# Fitting a helical minibinder to the loops of a KANL3/Tex30 hydrolase-like protein

The landmark of this site was a loop leucine, around which side chains from both helices of a 65-residue minibinder gathered. It belonged to a KANL3/Tex30 alpha/beta hydrolase-like domain-containing protein from Gammaproteobacteria.

Target sequence: MAAQQRQSLSGPAGNLEAVVEQGSETPSFVAIICHPHPLFGGTMDNKVVTSLSRLARDQGAVVVRFNFRGVGESQGAYSDGIGETEDLLAIHSWLTHAWPDLPLWLAGFSFGSFVAARGAEILKANGMPARELLLVAPPVHHYPFDEIEQTGCPVTVVQGEDDEVVPAEQVFRWVDATPLAPDLIRFPDCGHFFHGKLVELKQAAASHLPA

Starting binder: TIEELERQIEEGKEELQRVGDMLEEARARGESPERIEELKQEIRRLWREKMELYRQLHRARLAAQ

Predicted structure:
Amino acid sequence: MAAQQRQSLSGPAGNLEAVVEQGSETPSFVAIICHPHPLFGGTMDNKVVTSLSRLARDQGAVVVRFNFRGVGESQGAYSDGIGETEDLLAIHSWLTHAWPDLPLWLAGFSFGSFVAARGAEILKANGMPARELLLVAPPVHHYPFDEIEQTGCPVTVVQGEDDEVVPAEQVFRWVDATPLAPDLIRFPDCGHFFHGKLVELKQAAASHLPA
Amino acid sequence: TIEELERQIEEGKEELQRVGDMLEEARARGESPERIEELKQEIRRLWREKMELYRQLHRARLAAQ
């Protein structure tokens, strides 16, 4: 298994702190995992993010988790999802240059799912759609997910039914209404941070990887 | 001011952590559904208030350019 490597990658607001892991000498896909909002202490080291990263690595990905602008050692300042989407696109550009022609698994937790969804739509519009998009606990009550209309790939939503931050019923209504037609995976007795549910989260996500 | 918004955001993180801890304790003790819902509503109220501070901070930084 390839070693975990901390890197400083170039972003539009300055350097971005990242961790790159390679799970196979012959990787079969690439993955980018977006972290939750700093208000909840969100960084690339959040346990949902690292759990999904380990899943992707163990399934043969080159996986990147990174700190958005203004988080940890990443330069720049919080930009309410707009600049963070630009950061994601810069990470994607670097990753696909280093490992061309591999399908992309794009995932995000909470705020990171909004950035991932925005990024997926932009990538589709640029002729480089992700192969799979995973949205964990999407904050549909706060961010305009209804403005994201096309991703060009299957979308999976994972939502805790007892989520104390994101009202689960609003997520369910959005899933029913959106043209993205996501697969919805509901977790009973599960809060926003997936305490005690990370193994189940990884199991659910494993069925929706690019291969 | 930017400094005032940053301070209020840090205070909000502490407040959210405290209420989040209260919710986890209440869940662990099997406290009433009414109490659990009360704590969830408080977390959501704090979330809305503090997210507005982040948006104000972003606007304030843009105006200072």

All structures and binding effects here were predicted by a model, and none is an experimental result.

The leucine was target L39, flanked by H37 and F40. Other target loops supplied Y78 and D80, the histidines H141 and H142, and an acidic run from D162 to E164. Each candidate was built from and compared with the parent sequence, meaning the best design up to that point.

## The L39 loop and the acidic run

M51A shortened a methionine on binder helix 2 that lay against target H37, L39 and H142. The substitution was expected to hurt. No reliable bound structure emerged, but alanine probably left an empty space between those loops.

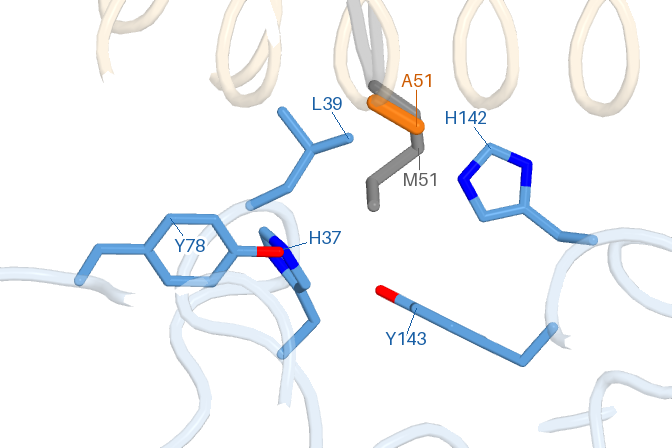
M51A overlaid on the parent's pose near target H37, L39 and H142, with the old side chain gray, the new one orange and target residues blue. Here and below, any dashes link polar atoms that lie close in one sampled model; the text follows the consensus of the predictions, so the two can differ.

E24Y, I43L and K50R came together. Binder E24 had sat near the like-charged target E164, I43 had touched E164, and K50 had leaned on L39. This candidate was expected to hurt badly. The model could not place it with confidence, so the loss could not be traced to any one substitution.

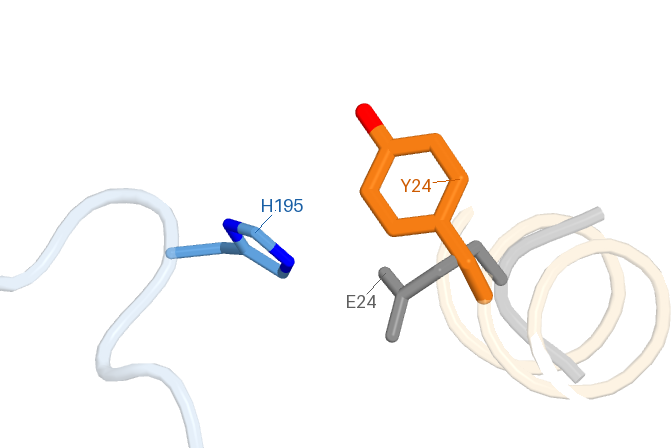
E24Y overlaid on the parent's pose, with target H195.

R27N replaced a helix 1 arginine that hydrogen-bonded to the backbone of target D162 and formed salt bridges with D162 and E164. The prediction was that it would hurt. Its binding geometry was uncertain, though a short, neutral asparagine presumably lacked the reach and charge to engage the acidic run.

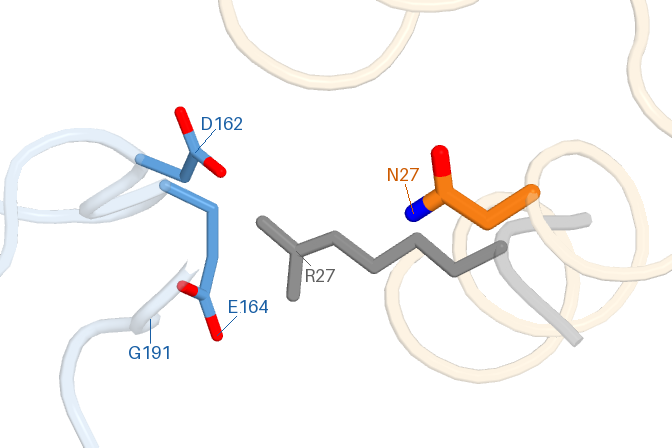
R27N beside target D162, E164 and G191.

On helix 2, Y54E exchanged a tyrosine that rested on target H37, L39 and Y78. It was expected to hurt a great deal, and it gave no dependable complex. Glutamate likely removed a broad packing surface while putting a charge among rings and a leucine.

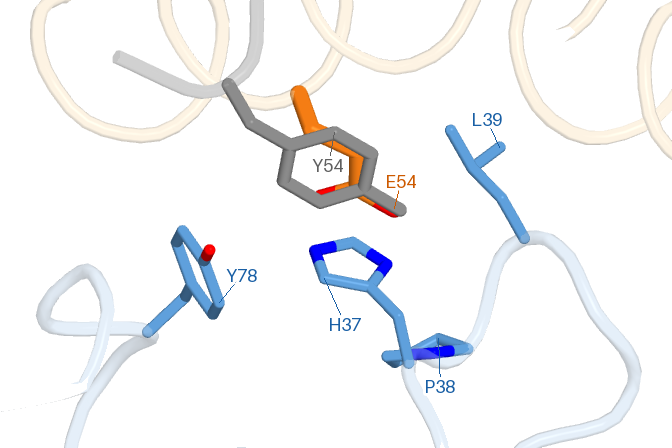
Y54E among target H37, P38, L39 and Y78.

L16P altered a helix 1 leucine in contact with target L39 and F40. This too was expected to hurt. No trustworthy placement was found; proline lacks a backbone NH, so it may have distorted the helix as well as giving up hydrophobic contact.

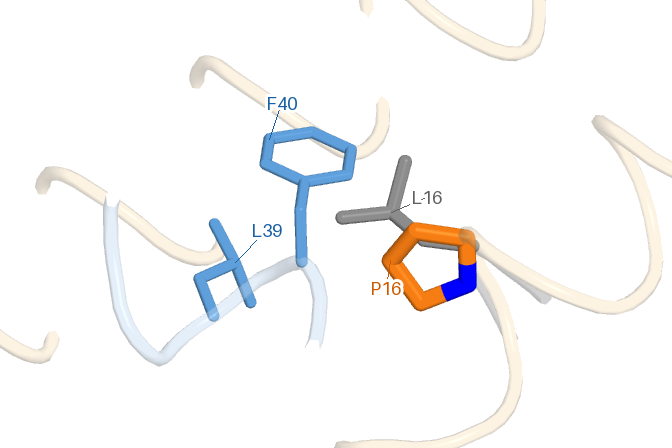
L16P next to target L39 and F40.

## Helix 2 along Y78, D80 and H142

Y54Q, R55K and R61E were combined in one candidate. Binder Y54 had covered target H37, L39 and Y78, R55 had made a salt bridge with D80 and a hydrogen bond to H142, and R61 had touched A77. The set was expected to hurt, and its contacts remained unresolved. Losing the ring at 54 was a plausible contributor, given Y54E, but the effects were not separated.

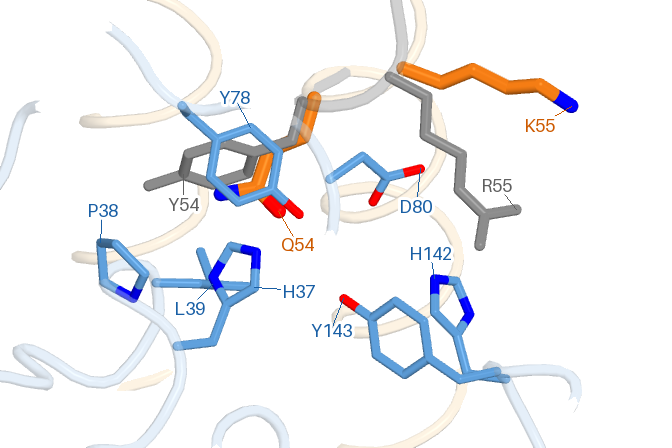
Y54Q and R55K overlaid on the parent's pose near target L39, Y78, D80 and H142.

M51F put a ring in place of the binder methionine lying against target H37, L39 and H142. It was expected to hurt. There was no convincing pose to inspect, but a wide, rigid phenylalanine may have crowded the space that alanine underfilled.

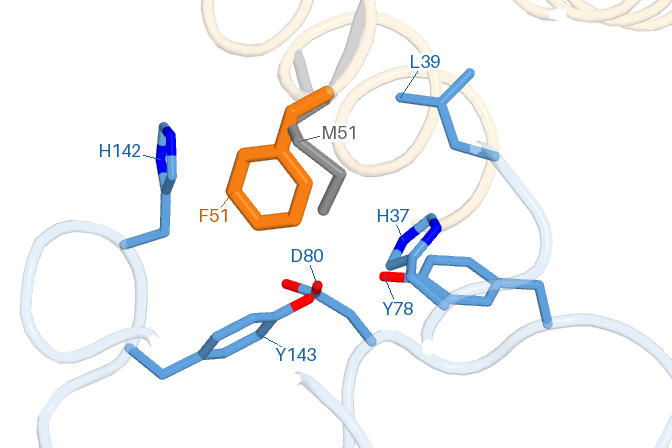
M51F near target H37, L39, H142 and Y143.

M51I replaced the same methionine with a branched aliphatic residue, and was expected to make little difference. Isoleucine kept target H37 and L39 but lost H142. Elsewhere, binder R48 picked up H142 and Y54 picked up P38, while R27 lost its salt bridge to E164 and R55 its hydrogen bond to H142. Similar volume apparently sufficed, with gains and losses roughly cancelling. The starting design remained the parent sequence.

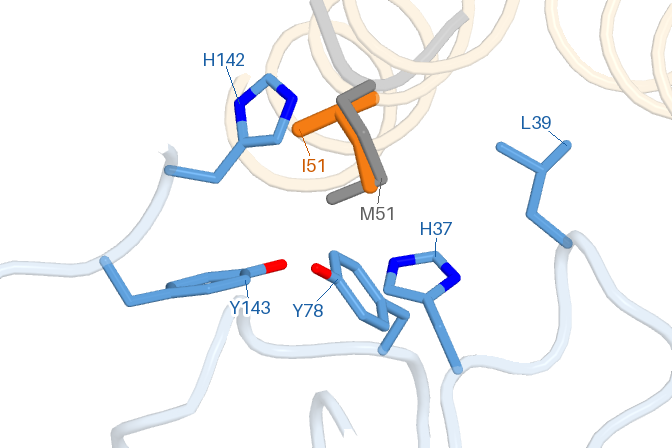
M51I with target H37, L39, Y78 and H142.

## Helix 2 from the acidic run to the histidine loop

K40H changed a binder lysine that formed a salt bridge with target D162 and lay along E164. The swap was expected to hurt, and it left the binder's position unclear. A compact histidine ring may have followed the acidic loop less well than a long, flexible chain.

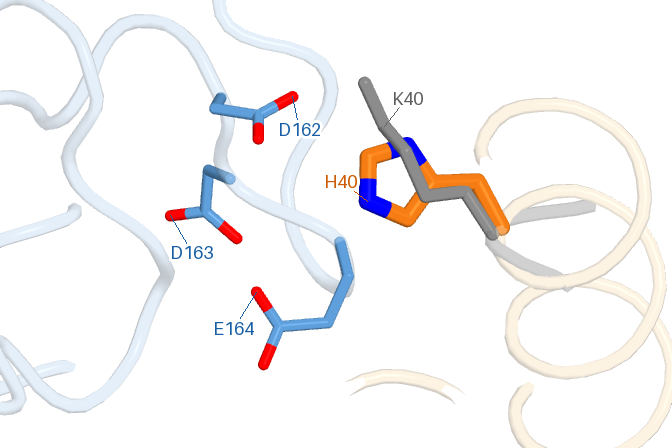
K40H overlaid on the parent's pose beside target D162, D163 and E164.

W47Y substituted the binder tryptophan that touched target L39, F40 and V165. It was expected to help greatly, and the candidate became the parent sequence. Tyrosine retained F40 and V165 and added H141 and H142, although L39 dropped out of its contacts in this model. The smaller ring seemingly fitted better against the histidine loop.

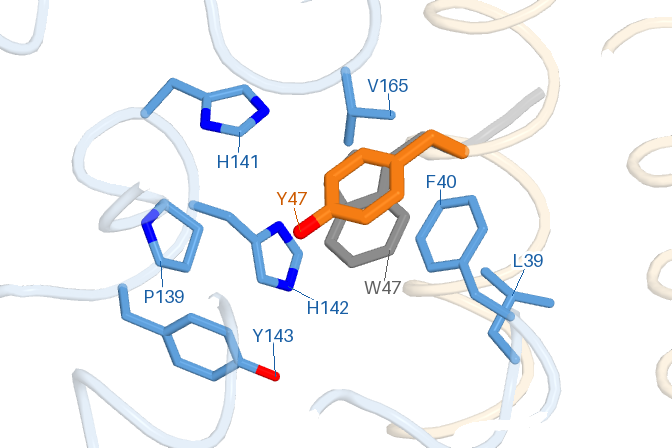
W47Y among target L39, F40, H141, H142 and V165.

R48G removed a binder side chain that had no consistent contact with the target. This was expected to help and was carried forward. Glycine made no consistent contact either, so the contacts did not explain the gain, and glycine ordinarily costs a helix some stability.

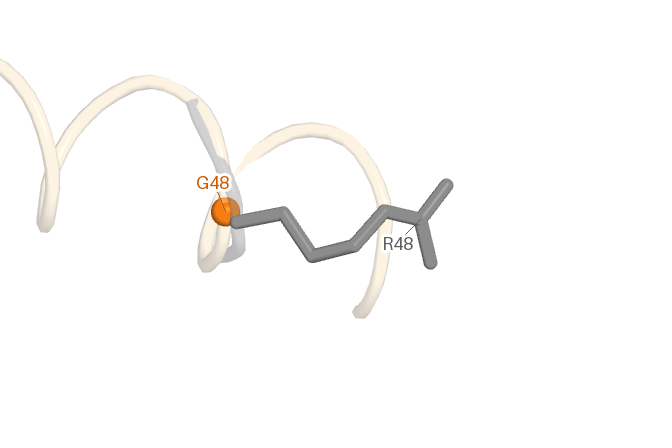
R48G, with no target residue near enough to be drawn.

Y47W restored tryptophan in the new parent sequence, where binder Y47 touched target L39, F40, H141, H142 and V165. The reversal was expected to hurt severely, so tyrosine stayed. Tryptophan gained H37 and lost H141 while keeping the rest. Both directions of the swap thus favored tyrosine, perhaps because of its fit beside H141.

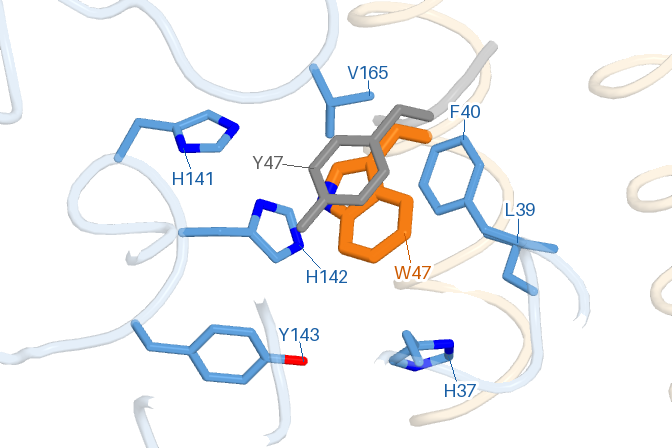
Y47W with target H37, F40, H141, H142 and V165.

K40M, Q41E and M51L arrived as a group. By then binder K40 touched only target E164, Q41 had no regular partner, and M51 met H37, L39, H142 and Y143. The group was expected to help, and all three entered the parent sequence. M40 still lay on E164, E41 had no regular partner, and L51 kept H37, H142 and Y143 while releasing L39. No single substitution could be credited, but the result suggested that position 40 did not need a charge and that 51 accepted another medium-sized hydrophobe.

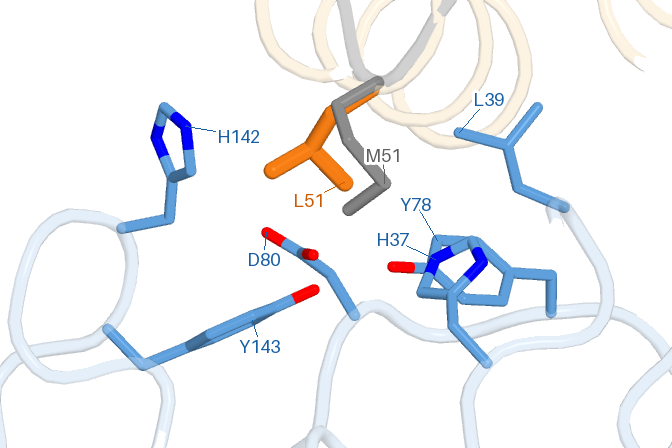
M51L near target H37, L39, H142 and Y143.

## The polar flanks and the packing between them

Another candidate carried R44E, G48Y and R55N. Binder R44 had hydrogen-bonded to the backbone of target D163 and E164 and touched V165 and P167. G48 had only grazed H142, while R55 had paired with D80 and bonded to the H142 backbone. Together the changes were expected to hurt heavily, and no credible complex was obtained. Glutamate facing an acidic loop, a lost salt bridge and added bulk at 48 were all possible causes.

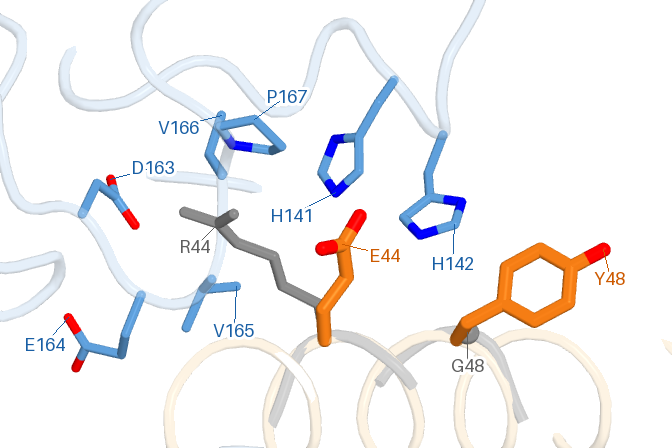
R44E and G48Y overlaid on the parent's pose near target H142, D163, E164 and P167.

M40H, Y54L and R55H were also tried jointly. Binder M40 had rested on target E164, Y54 had spanned H37, P38, L39 and Y78, and R55 had linked D80 with the H142 backbone. The combination was expected to hurt by a wide margin. H40 kept E164, but L54 lost P38, and H55 made only a hydrogen bond to D80. Binder L16 also lost target L39, and Y47 lost H141. Several small losses of fit probably added up.

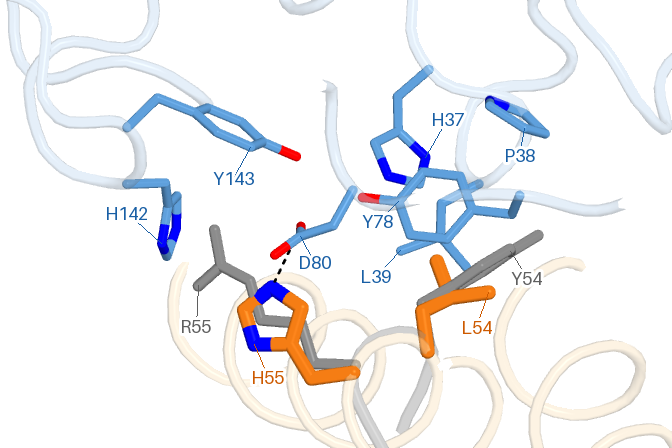
Y54L and R55H beside target P38, Y78, D80 and H142.

R27N, M40H and L51S involved both helices. Binder R27 had bonded to the target D162 backbone and paired with E164, M40 had touched E164, and L51 had met H37, H142 and Y143. This candidate was expected to hurt sharply. The binder was modelled in a different pose, with N27 lacking a stable partner, H40 against target N126, and S51 touching I82 and hydrogen-bonding to R118 and E147. Weakening polar and hydrophobic anchors at once may have cost it the original site.

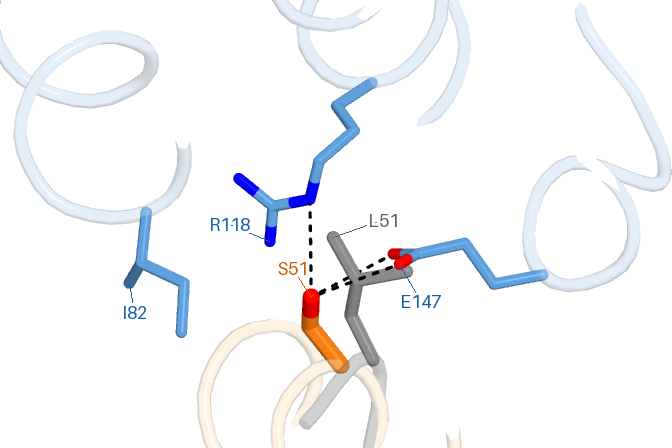
L51S, with the old binder overlaid on the new pose, near target I82, R118 and E147.

## The whole interface

The best design overall carried K40M, Q41E, W47Y, R48G and M51L. Together these were expected to help greatly relative to the start, and the interface was modelled with confidence.

Final binder: TIEELERQIEEGKEELQRVGDMLEEARARGESPERIEELMEEIRRLYGEKLELYRQLHRARLAAQ

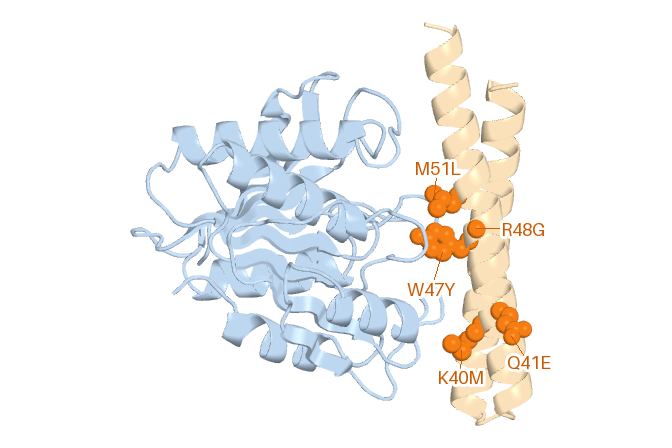
The final complex, with the target pale blue, the binder pale orange and side chains that differ from the start as orange spheres.

The predictions favored a closely fitted core around target H37, L39, F40 and the histidine loop. The clearest preference was for tyrosine over tryptophan at binder position 47. Tyrosine at 54 and leucine at 16 were worth keeping, and 51 suited a medium-sized hydrophobe such as leucine, methionine or isoleucine.

On the flanks, the favored designs kept binder R27 and R44 against the target's acidic run and R55 against D80, although only R27 was tested alone. Position 40 accepted a long, flexible lysine or methionine, and glycine was preferred to arginine at 48 for no evident structural reason. The predictions argued against alanine or phenylalanine at 51, glutamate at 54, histidine at 40, asparagine at 27 and proline within the helix at 16.